# Recognition of ArdA by an antibody Fv

The target is the antirestriction protein ArdA from Sporosarcina: MLNLYTVNLAENKAGNLVGEWISLPTEKETIDAHLNAVLGINKGILIHDYESSFPIEVGAYDDIYELNRIMQYLEGVAETERQIIALIAKTKKLELEQVIQVHQDGKYMAFNCHSLKELGHYLNDEGFLSYEIPQEVVDFVDMEKLAANWLNTGEYIDLSDIGYYITY

The starting antibody Fv: VH: EVQLVESGGGVVQPGRSLRLSCAASEFTLGFHHMHWVRQAPGKGLEWVALIHHLASQKYYADSVKGRFTISRDNSKNTLYLQMNSLRAEDTAVYYCARDRITARGWYWAMDVWGQGTTVTVSS VL: EIVMTQSPAFMSATPGDKVNISCKASQDIKSDLNWYQQKPGEAAIFIIQEPGTLGPGISPRFSGSGYGTDFTLTINNIESEDAAYYFCLQAHRFPWTFGGGTKVEIK

Computed backbone of the complex, before any changes:
């Protein structure tokens, strides 16, 4: 889910890259052993690089135990939802500790639509509009413009290339 | 017209289980967050549970957490509430409700309610 | 959990009166508050989301105000059909919680 390349901060400041990869989530004891191996007698660690299966942002000085806690929570979350909550957190510039809260609060929608025209029909058919369109005129409405205007009344993420419009 | 109809209420003894159903018509239930709300005789409203439209993620009142499970079957357009380890204080009329989900101004509001089904838990 | 306190628990009004119902949250809920009306033997109906967005078909005699912890539902020119229970609901953080309700009677 998340792989971190952790380096000894003192060695890195001295121009030496001394580090090791760790995969999260994992056991606390595995993290303890990993940090002991990287730190040796030194006192600081840096996340020099990372790989993730979803768009989470990792800072160089982020707390590895907190990252592990987040990854443990996300194991129970579907992969599409991990993408959504990570993108919302990135767009809102949330602190690492707040990422789980996005999922826990559930204050987002994902509309399974591949185009604005499809979204416009979805909004009308499922009653998401504050007004009604008479059935006899529906075929004459520019549903693409309707959906674009509706999205622009608030914050959204366009993931239509993978089949979603996200509102939050 | 948009409608919700609850069923499955009845009289049960403490410690037993009961499953409530909520049939939706004229809208697609799986596209909405869905709620259960209850009201004990002569008392106010109590929010019980929500199921998120996208995820199987579920939220519960502290009074029912661990005992109740909200679920849905999108192929039957039906919402469920599984109630285990029932107690006398669970005696209430149970309503299902549709969330008015726009995320445009955060309309977390229950806009369509069913007529309710009565659950009585007594010895 | 966020506790919602409504006051008064009961009131009596004369047609044409202006009525105010108070709802206090135990912590900051910003504007994440709803109001519902329930007549005896019926399901509740949605009236207002703060900062004052009326539900569909709801008379503009209803208005809402407040932010943070203190909220008020106002009914102007009260009519006999407004006799009901009124409940506030916080939708800020799960679990969602209702206030205790206010019974409004019309003389």
């Amino acid at each position: 889910m998340l792989n971190l390349y952790t380096v000894n901060l003192a060695e890195n400041k001295a121009g030496n890259l001394v580090g090791e990869w760790i995969s999260l989530p994992t056991e606390k004891e595995t993290i303890d052993a990993h940090l002991n191996a990287v730190l040796g007698i030194n006192k600081g660690i840096l996340i020099h690089d990372y790989e993730s299966s979803f768009p989470i942002e990792v800072g160089a000085y982020d707390d590895i135990y907190e990252l592990n806690r987040i990854m443990q929570y996300l194991e129970g979350v579907a992969e599409t939802e991990r993408q959504i909550i990570a993108l919302i957190a990135k767009t809102k510039k949330l602190e690492l500790e707040q990422v789980i809260q996005v999922h826990q609060d559930g204050k987002y929608m994902a509309f399974n639509c591949h185009s604005l025209k499809e979204l416009g029909h979805y909004l009308n058919d499922e009653g998401f509009l504050s007004y009604e369109i008479p059935q006899e005129v529906v075929d004459f409405v520019d549903m693409e413009k309707l959906a674009a205007n509706w999205l622009n009344t608030g914050e959204y993420i366009d993931l239509s290339d993978i089949g979603y419009y996200i509102t939050y | 017209e948009v409608q919700l109809v609850e069923s499955g209420g009845g009289v049960v003894q403490p410690g037993r289980s009961l499953r409530l159903s909520c049939a939706a018509s004229e809208f697609t239930l799986g596209f909405h967050h869905m709620h259960w709300v209850r009201q004990a005789p002569g008392k106010g409203l109590e929010w019980v549970a929500l199921i998120h439209h996208l995820a199987s993620q579920k939220y519960y009142a502290d009074s029912v957490k661990g005992r109740f499970t909200i679920s849905r079957d999108n192929s039957k357009n039906t919402l469920y509430l599984q109630m285990n380890s029932l107690r006398a204080e669970d005696t209430a009329v149970y309503y299902c409700a549709r969330d008015r989900i726009t995320a445009r101004g955060w309309y977390w509001a229950m806009d369509v309610w069913g007529q309710g089904t009565t659950v009585t838990v007594s010895s | 959990e966020i506790v919602m306190t409504q006051s008064p628990a009961f009131m009596s009004a004369t047609p044409g009166d202006k009525v105010n119902i108070s709802c206090k949250a135990s912590q900051d809920i910003k504007s994440d508050l709803n109001w519902y009306q329930q007549k005896p033997g019926e399901a509740a109906i949605f009236i207002i989301q703060e900062p004052g967005t009326l539900g569909p078909g709801i008379s503009p005699r209803f208005s809402g105000s407040g932010y943070g912890t203190d909220f008020t539902l106002t009914i102007n020119n009260i009519e006999s059909e407004d006799a009901a229970y009124y409940f506030c609901l916080q939708a800020h953080r799960f679990p969602w919680t209702f206030g205790g309700g206010t019974k409004v009677e019309i003389k």

Binder residues carry H: or L: for the heavy or light chain and are numbered sequentially along each; target residues have no prefix. All structures and outcomes are predictions drawn from modelled interfaces, not measurements.

The site centres on ArdA's G106–Y108 loop and the strand that follows, where the second heavy-chain binding loop, CDR-H2, hydrogen-bonds to the backbone. CDR-H1 meets Y122, E126 and F128, while CDR-H3 reaches M109 and W150. The light chain forms salt bridges with D105 and K107.

## Trial 1: H:T28L, H:H52D, H:R104V

H:T28 hydrogen-bonds to E126, H:H52 to the backbone of G106 and Y108, and H:R104 to that of L151, G154 and E155. According to the prediction, the variant binds far worse than the starting design. No reliable pose emerges, but disturbing all these polar contacts together is a plausible cause.

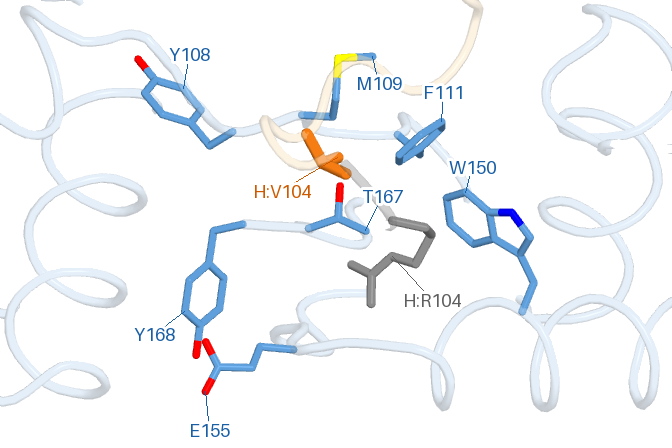
H:R104V overlaid on the earlier pose near W150, E155 and T167, with the old side chain gray, the new orange and target residues blue. Dashes in these pictures mark polar contacts in a single prediction; some don't hold up in repeat predictions, and the text doesn't count them.

## Trial 2: H:Y59N, H:R100E

H:Y59 hydrogen-bonds to the H103 backbone; H:R100 has no lasting contact. The predicted binding outlook is neutral, and the starting design stays. H:N59 only grazes Q104, while H:Q57 gains a bond to that residue's backbone, perhaps compensating.

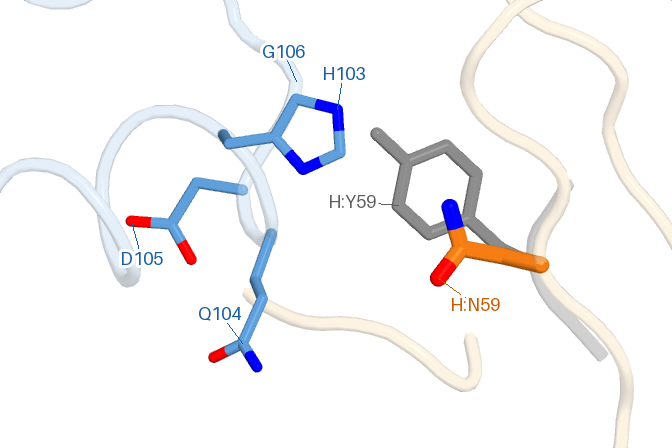
H:Y59N beside H103 and Q104.

## Trial 3: H:F27I, H:F31K, H:L54P

H:F27 brushes E126, H:F31 rests against Y122 and E126, and H:L54 against E81 and A110. With these mutations, predicted binding goes down. The pose is uncertain; lysine may pack less well than the ring, and proline may distort CDR-H2.

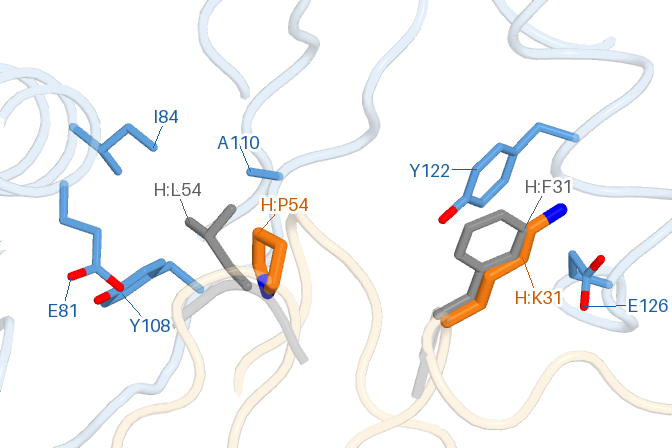
H:F31K and H:L54P overlaid on the earlier pose near Y122, E126, E81 and A110.

## Trial 4: H:H52L, H:R104K

Besides forming hydrogen bonds, H:H52 lies against G106 and Y108, and H:R104 against W150, T153, G154 and T167. Modelled binding deteriorates sharply, with no dependable pose. Lysine keeps the charge, whereas leucine's side chain cannot hydrogen-bond, which may be the costlier change.

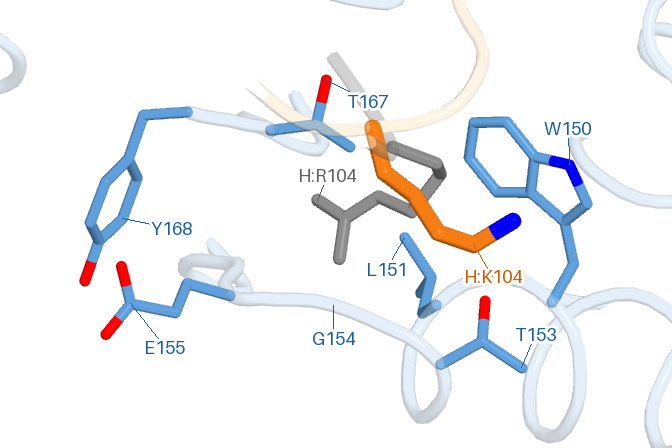
H:R104K near W150, T153 and G154.

## Trial 5: H:T28Y, H:H52T, H:T102Y

H:T28 bonds to E126, H:H52 holds the central loop, and H:T102 grazes F128 and W150. The computed result is a large loss of binding. The pose is unresolved; threonine may be too short to replace histidine, or the tyrosines may crowd the interface.

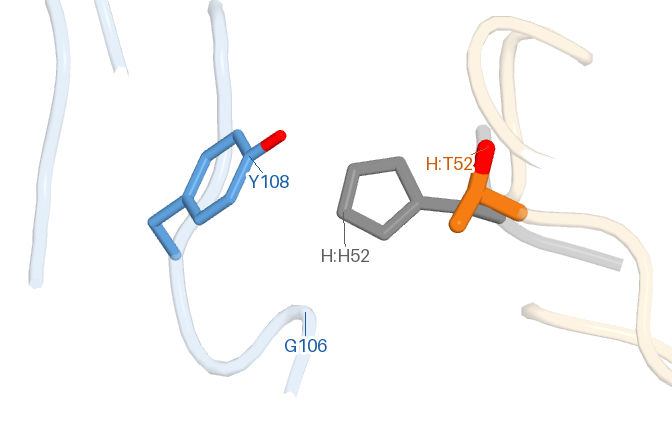
H:H52T beside G106 and Y108.

## Trial 6: H:H52L, H:A55Y, H:W108E

H:H52 bonds to the central loop, where H:W108 covers G106 and K107; H:A55 has no stable partner. Should these mutations be adopted, ArdA is expected to be held far more weakly. Without a trustworthy pose, a weakened grip on that loop remains an inference.

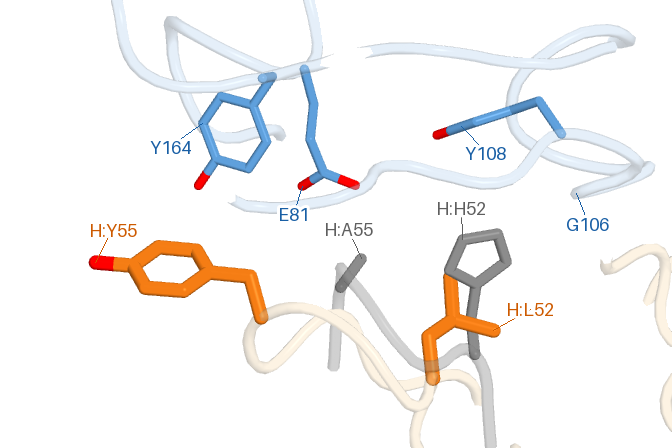
H:H52L and H:A55Y near E81, G106, Y108 and Y164.

## Trial 7: H:R98T, H:R104K, L:F94Y

H:R98 makes no lasting contact, H:R104 engages the W150 region, and L:F94 rests on D105. The variant is predicted to bind about as well as the starting design, which is retained. H:K104 loses arginine's hydrogen bonds and L:Y94 touches only lightly, while H:H33 and H:Y59 gain bonds to the target backbone. Lysine thus seems tolerable, casting suspicion on H:H52L in trial 4.

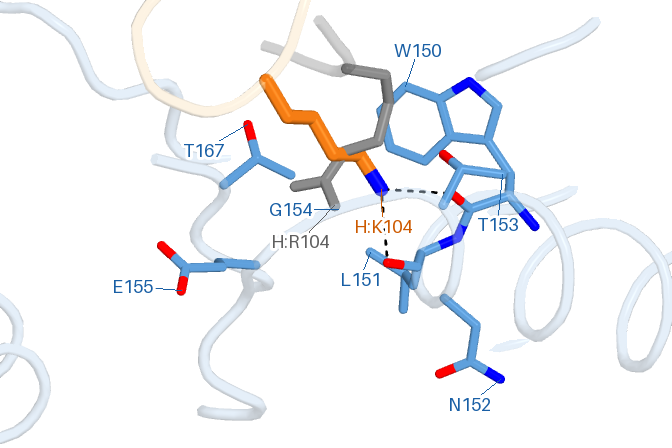
H:R104K beside the W150–E155 segment and T167.

## Trial 8: H:F31L, H:Y59V, L:R93N

H:F31 contacts Y122 and E126, H:Y59 bonds to H103, and L:R93 forms a salt bridge with D105. The predicted binding outlook is negative. No pose is well defined, but the loss of aromatic surface and a charge pair could both contribute.

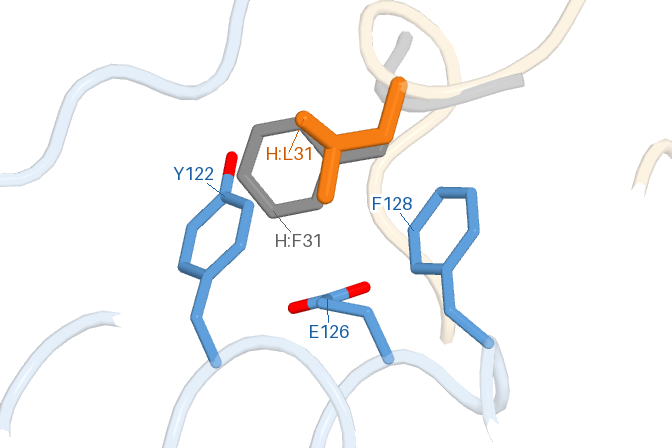
H:F31L near Y122, E126 and F128.

## Trial 9: H:F31I, H:L54K, H:W106F

H:F31 lies on Y122 and E126, H:L54 on E81 and A110, and H:W106 on K107 and Y168. With these mutations, computed binding falls steeply, leaving no credible pose. Any attraction between H:K54 and E81 apparently fails to offset the altered packing.

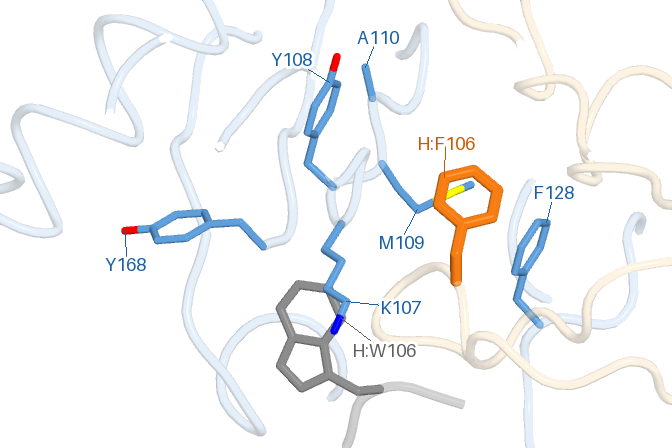
H:W106F overlaid on the earlier pose near K107 and Y168.

## Trial 10: H:S56G, H:I101V, H:A103P

H:S56 has no persistent contact, H:I101 meets M109 and F128, and H:A103 meets T167. Predicted binding improves greatly, making this the best design so far.

H:V101 keeps M109, and H:P103 now sits against W150. H:H32 gains a bond to the E126 backbone and H:L54 reaches Y108, although H:R104 gives up its bonds to L151 and G154. Proline packs well on aromatic rings and may stiffen CDR-H3, while glycine may ease the CDR-H2 turn. Their contributions cannot be separated from that of valine.

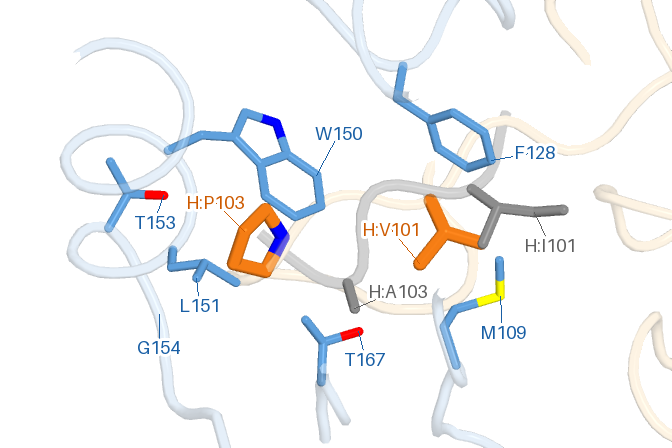
H:A103P and H:I101V near M109, F128, W150 and T167.

## Trial 11: H:L54F, H:Q57N, H:W106G

H:L54 now touches Y108 and A110, H:Q57 bonds to H103, and H:W106 lies against K107 and Y168. The modelled result is a gain in binding over the best design so far, and all three mutations carry forward.

H:F54 extends leucine's contacts to E81, I84 and Y164. H:N57 bonds to both the backbone and side chain of H103, while H:G106 has no stable contact. Fuller packing and added hydrogen bonding in CDR-H2 may outweigh the missing tryptophan.

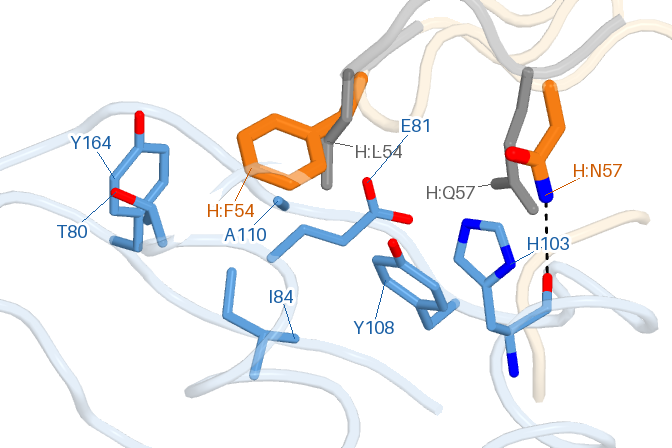
H:L54F and H:Q57N near E81, I84, H103, Y108 and Y164.

## Trial 12: H:R104K, H:W108F

By now H:R104 only skims T153 and G154, and H:W108 has no lasting contact. With these mutations adopted, ArdA is expected to be held more tightly, and the variant becomes the best design so far.

Neither new side chain engages firmly, so their own contacts do not explain the gain. The effect may be indirect: H:F31 reaches F128, and H:A55 and the H:G56 backbone engage E81, though H:H32 and L:H92 lose hydrogen bonds.

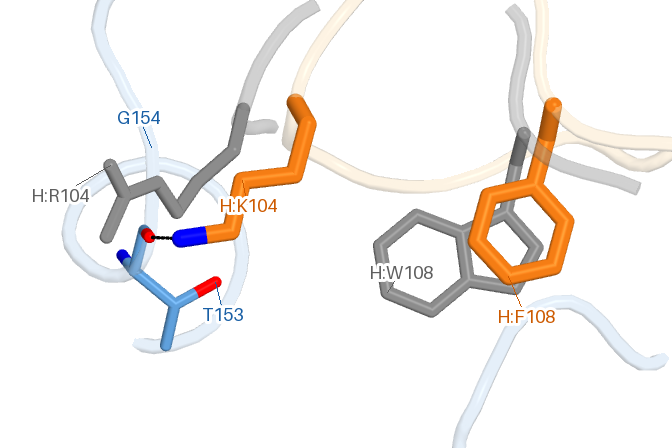
H:R104K and H:W108F, with T153 and G154.

## Trial 13: H:H52L, H:F54N, H:G105P

H:H52 bonds to the central loop, H:F54 covers the patch around I84 and Y164, and H:G105 brushes M109, T167 and Y168. According to the prediction, the variant binds far worse than the best design so far. Its pose is unreliable; lost hydrogen bonds, reduced packing and a constrained CDR-H3 are all possible causes.

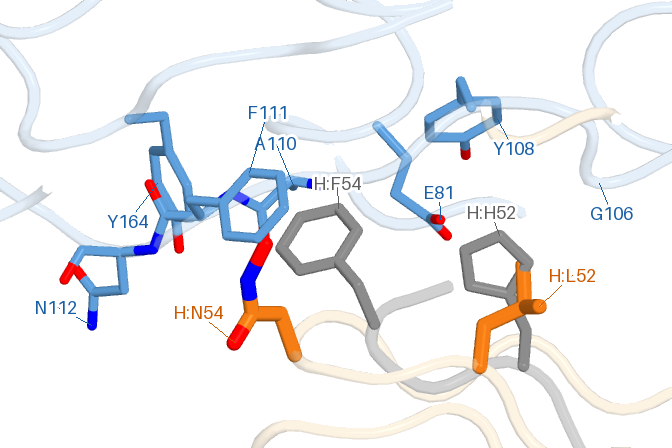
H:F54N and H:H52L near E81, G106, Y108 and Y164.

## Trial 14: H:F31V, H:H53Y

H:F31 spans Y122, E126 and F128; H:H53 lies along M109 and A110, bonding to the latter's backbone. The computed binding outlook is strongly negative. H:V31 misses F128, and H:Y53 keeps the bond but loses packing on A110. Valine may be too small and tyrosine too bulky for these positions.

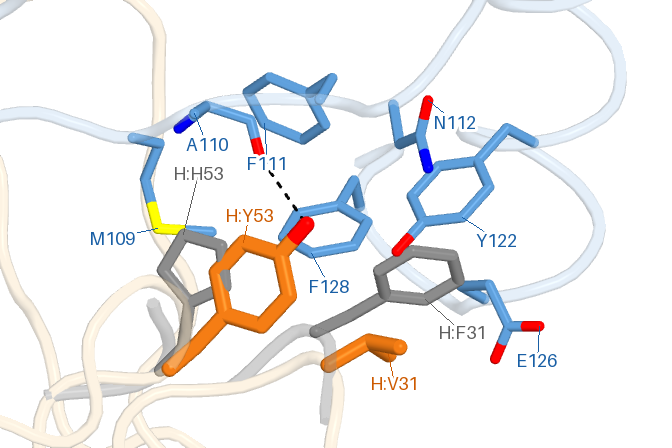
H:F31V and H:H53Y near M109, A110, Y122 and F128.

## Trial 15: H:F31D, H:F54L, H:G106T

H:F31 and H:F54 occupy the Y122 and I84 patches, while H:G106 grazes K107–M109. With these mutations, predicted binding drops sharply. H:D31 bonds to Y122 but brings negative charge near E126, and H:L54 loses T80, I84 and Y164. Repulsion and poorer packing probably outweigh the new bonds from H:T106 to the K107 and Y108 backbone.

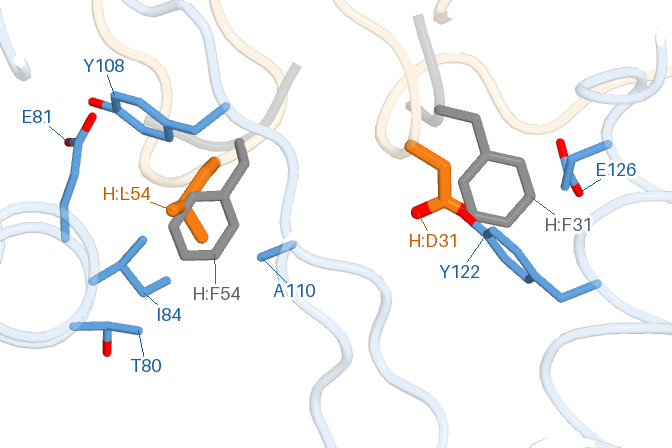
H:F54L and H:F31D near T80, I84, Y122 and E126.

## Trial 16: H:H32Y, H:H53Y

H:H32 rests on F128, and H:H53 on M109 and A110. Modelled binding deteriorates greatly. Both tyrosines preserve these contacts, but H:T28 loses its bonds to E126 and H:F31 leaves F128. The larger rings may displace CDR-H1.

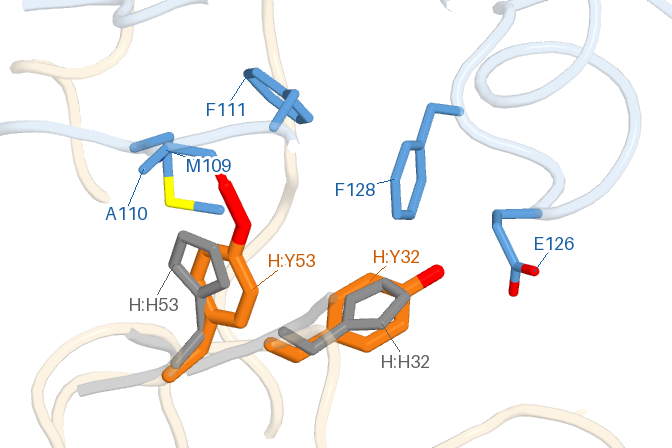
H:H53Y and H:H32Y near M109, A110, E126 and F128.

## Trial 17: H:H52Y, H:H53N, H:N57Q

All three original residues bond to the target backbone: H:H52 at G106 and Y108, H:H53 at A110, and H:N57 at H103. The predicted result is a large loss of binding. H:Y52 lacks the Y108 bond, H:N53 loses packing on A110, and H:A55 and H:G56 release E81. H:Q57 adds contacts, but these apparently cannot compensate for a less well seated loop.

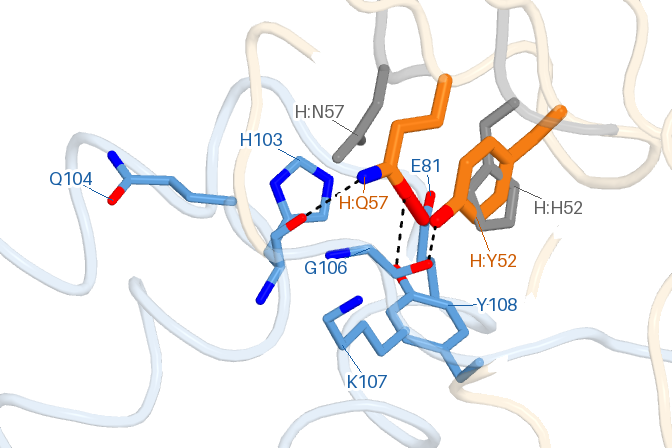
H:N57Q and H:H52Y near E81, H103, G106 and Y108.

## The final design

The overall best comes from trial 12 and is predicted to bind far better than the start, with a confidently modelled interface. It carries H:L54F, H:S56G, H:Q57N, H:I101V, H:A103P, H:R104K, H:W106G and H:W108F.

Final sequence: VH: EVQLVESGGGVVQPGRSLRLSCAASEFTLGFHHMHWVRQAPGKGLEWVALIHHFAGNKYYADSVKGRFTISRDNSKNTLYLQMNSLRAEDTAVYYCARDRVTPKGGYFAMDVWGQGTTVTVSS VL: EIVMTQSPAFMSATPGDKVNISCKASQDIKSDLNWYQQKPGEAAIFIIQEPGTLGPGISPRFSGSGYGTDFTLTINNIESEDAAYYFCLQAHRFPWTFGGGTKVEIK

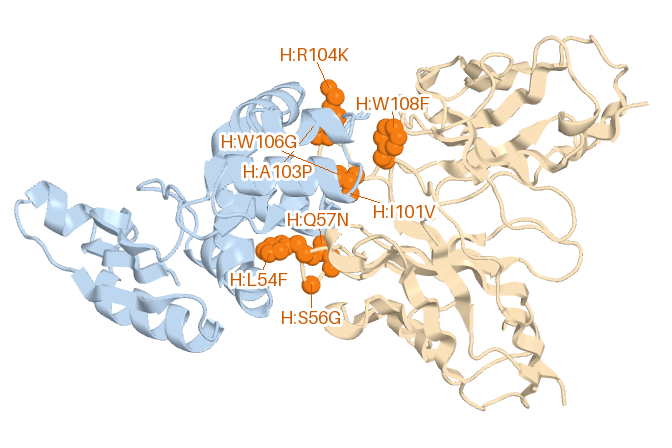
The final complex, with ArdA pale blue, the binder pale orange and side chains that differ from the start as orange spheres.

## What ArdA wants from a binder

The predictions favor compact hydrogen-bonding side chains facing ArdA's backbone: H:H52 at G106 and Y108, H:H53 at A110, and H:N57 at H103. Around these they favor aromatic packing, with H:F54 against I84, Y108 and Y164, and H:F31 against Y122 and F128. Small nonpolar H:V101 and H:P103 suit the surface around M109 and W150, and H:G56 offers its backbone to E81. Neither H:R104 nor the tryptophans H:W106 and H:W108 appear essential.

Every variant replacing H:F31, H:H52 or H:H53 is predicted to bind worse. The models also argue against shrinking H:F54 or placing negative charge beside E126. Because all mutations come in combinations, these preferences are inferences about each position rather than isolated effects.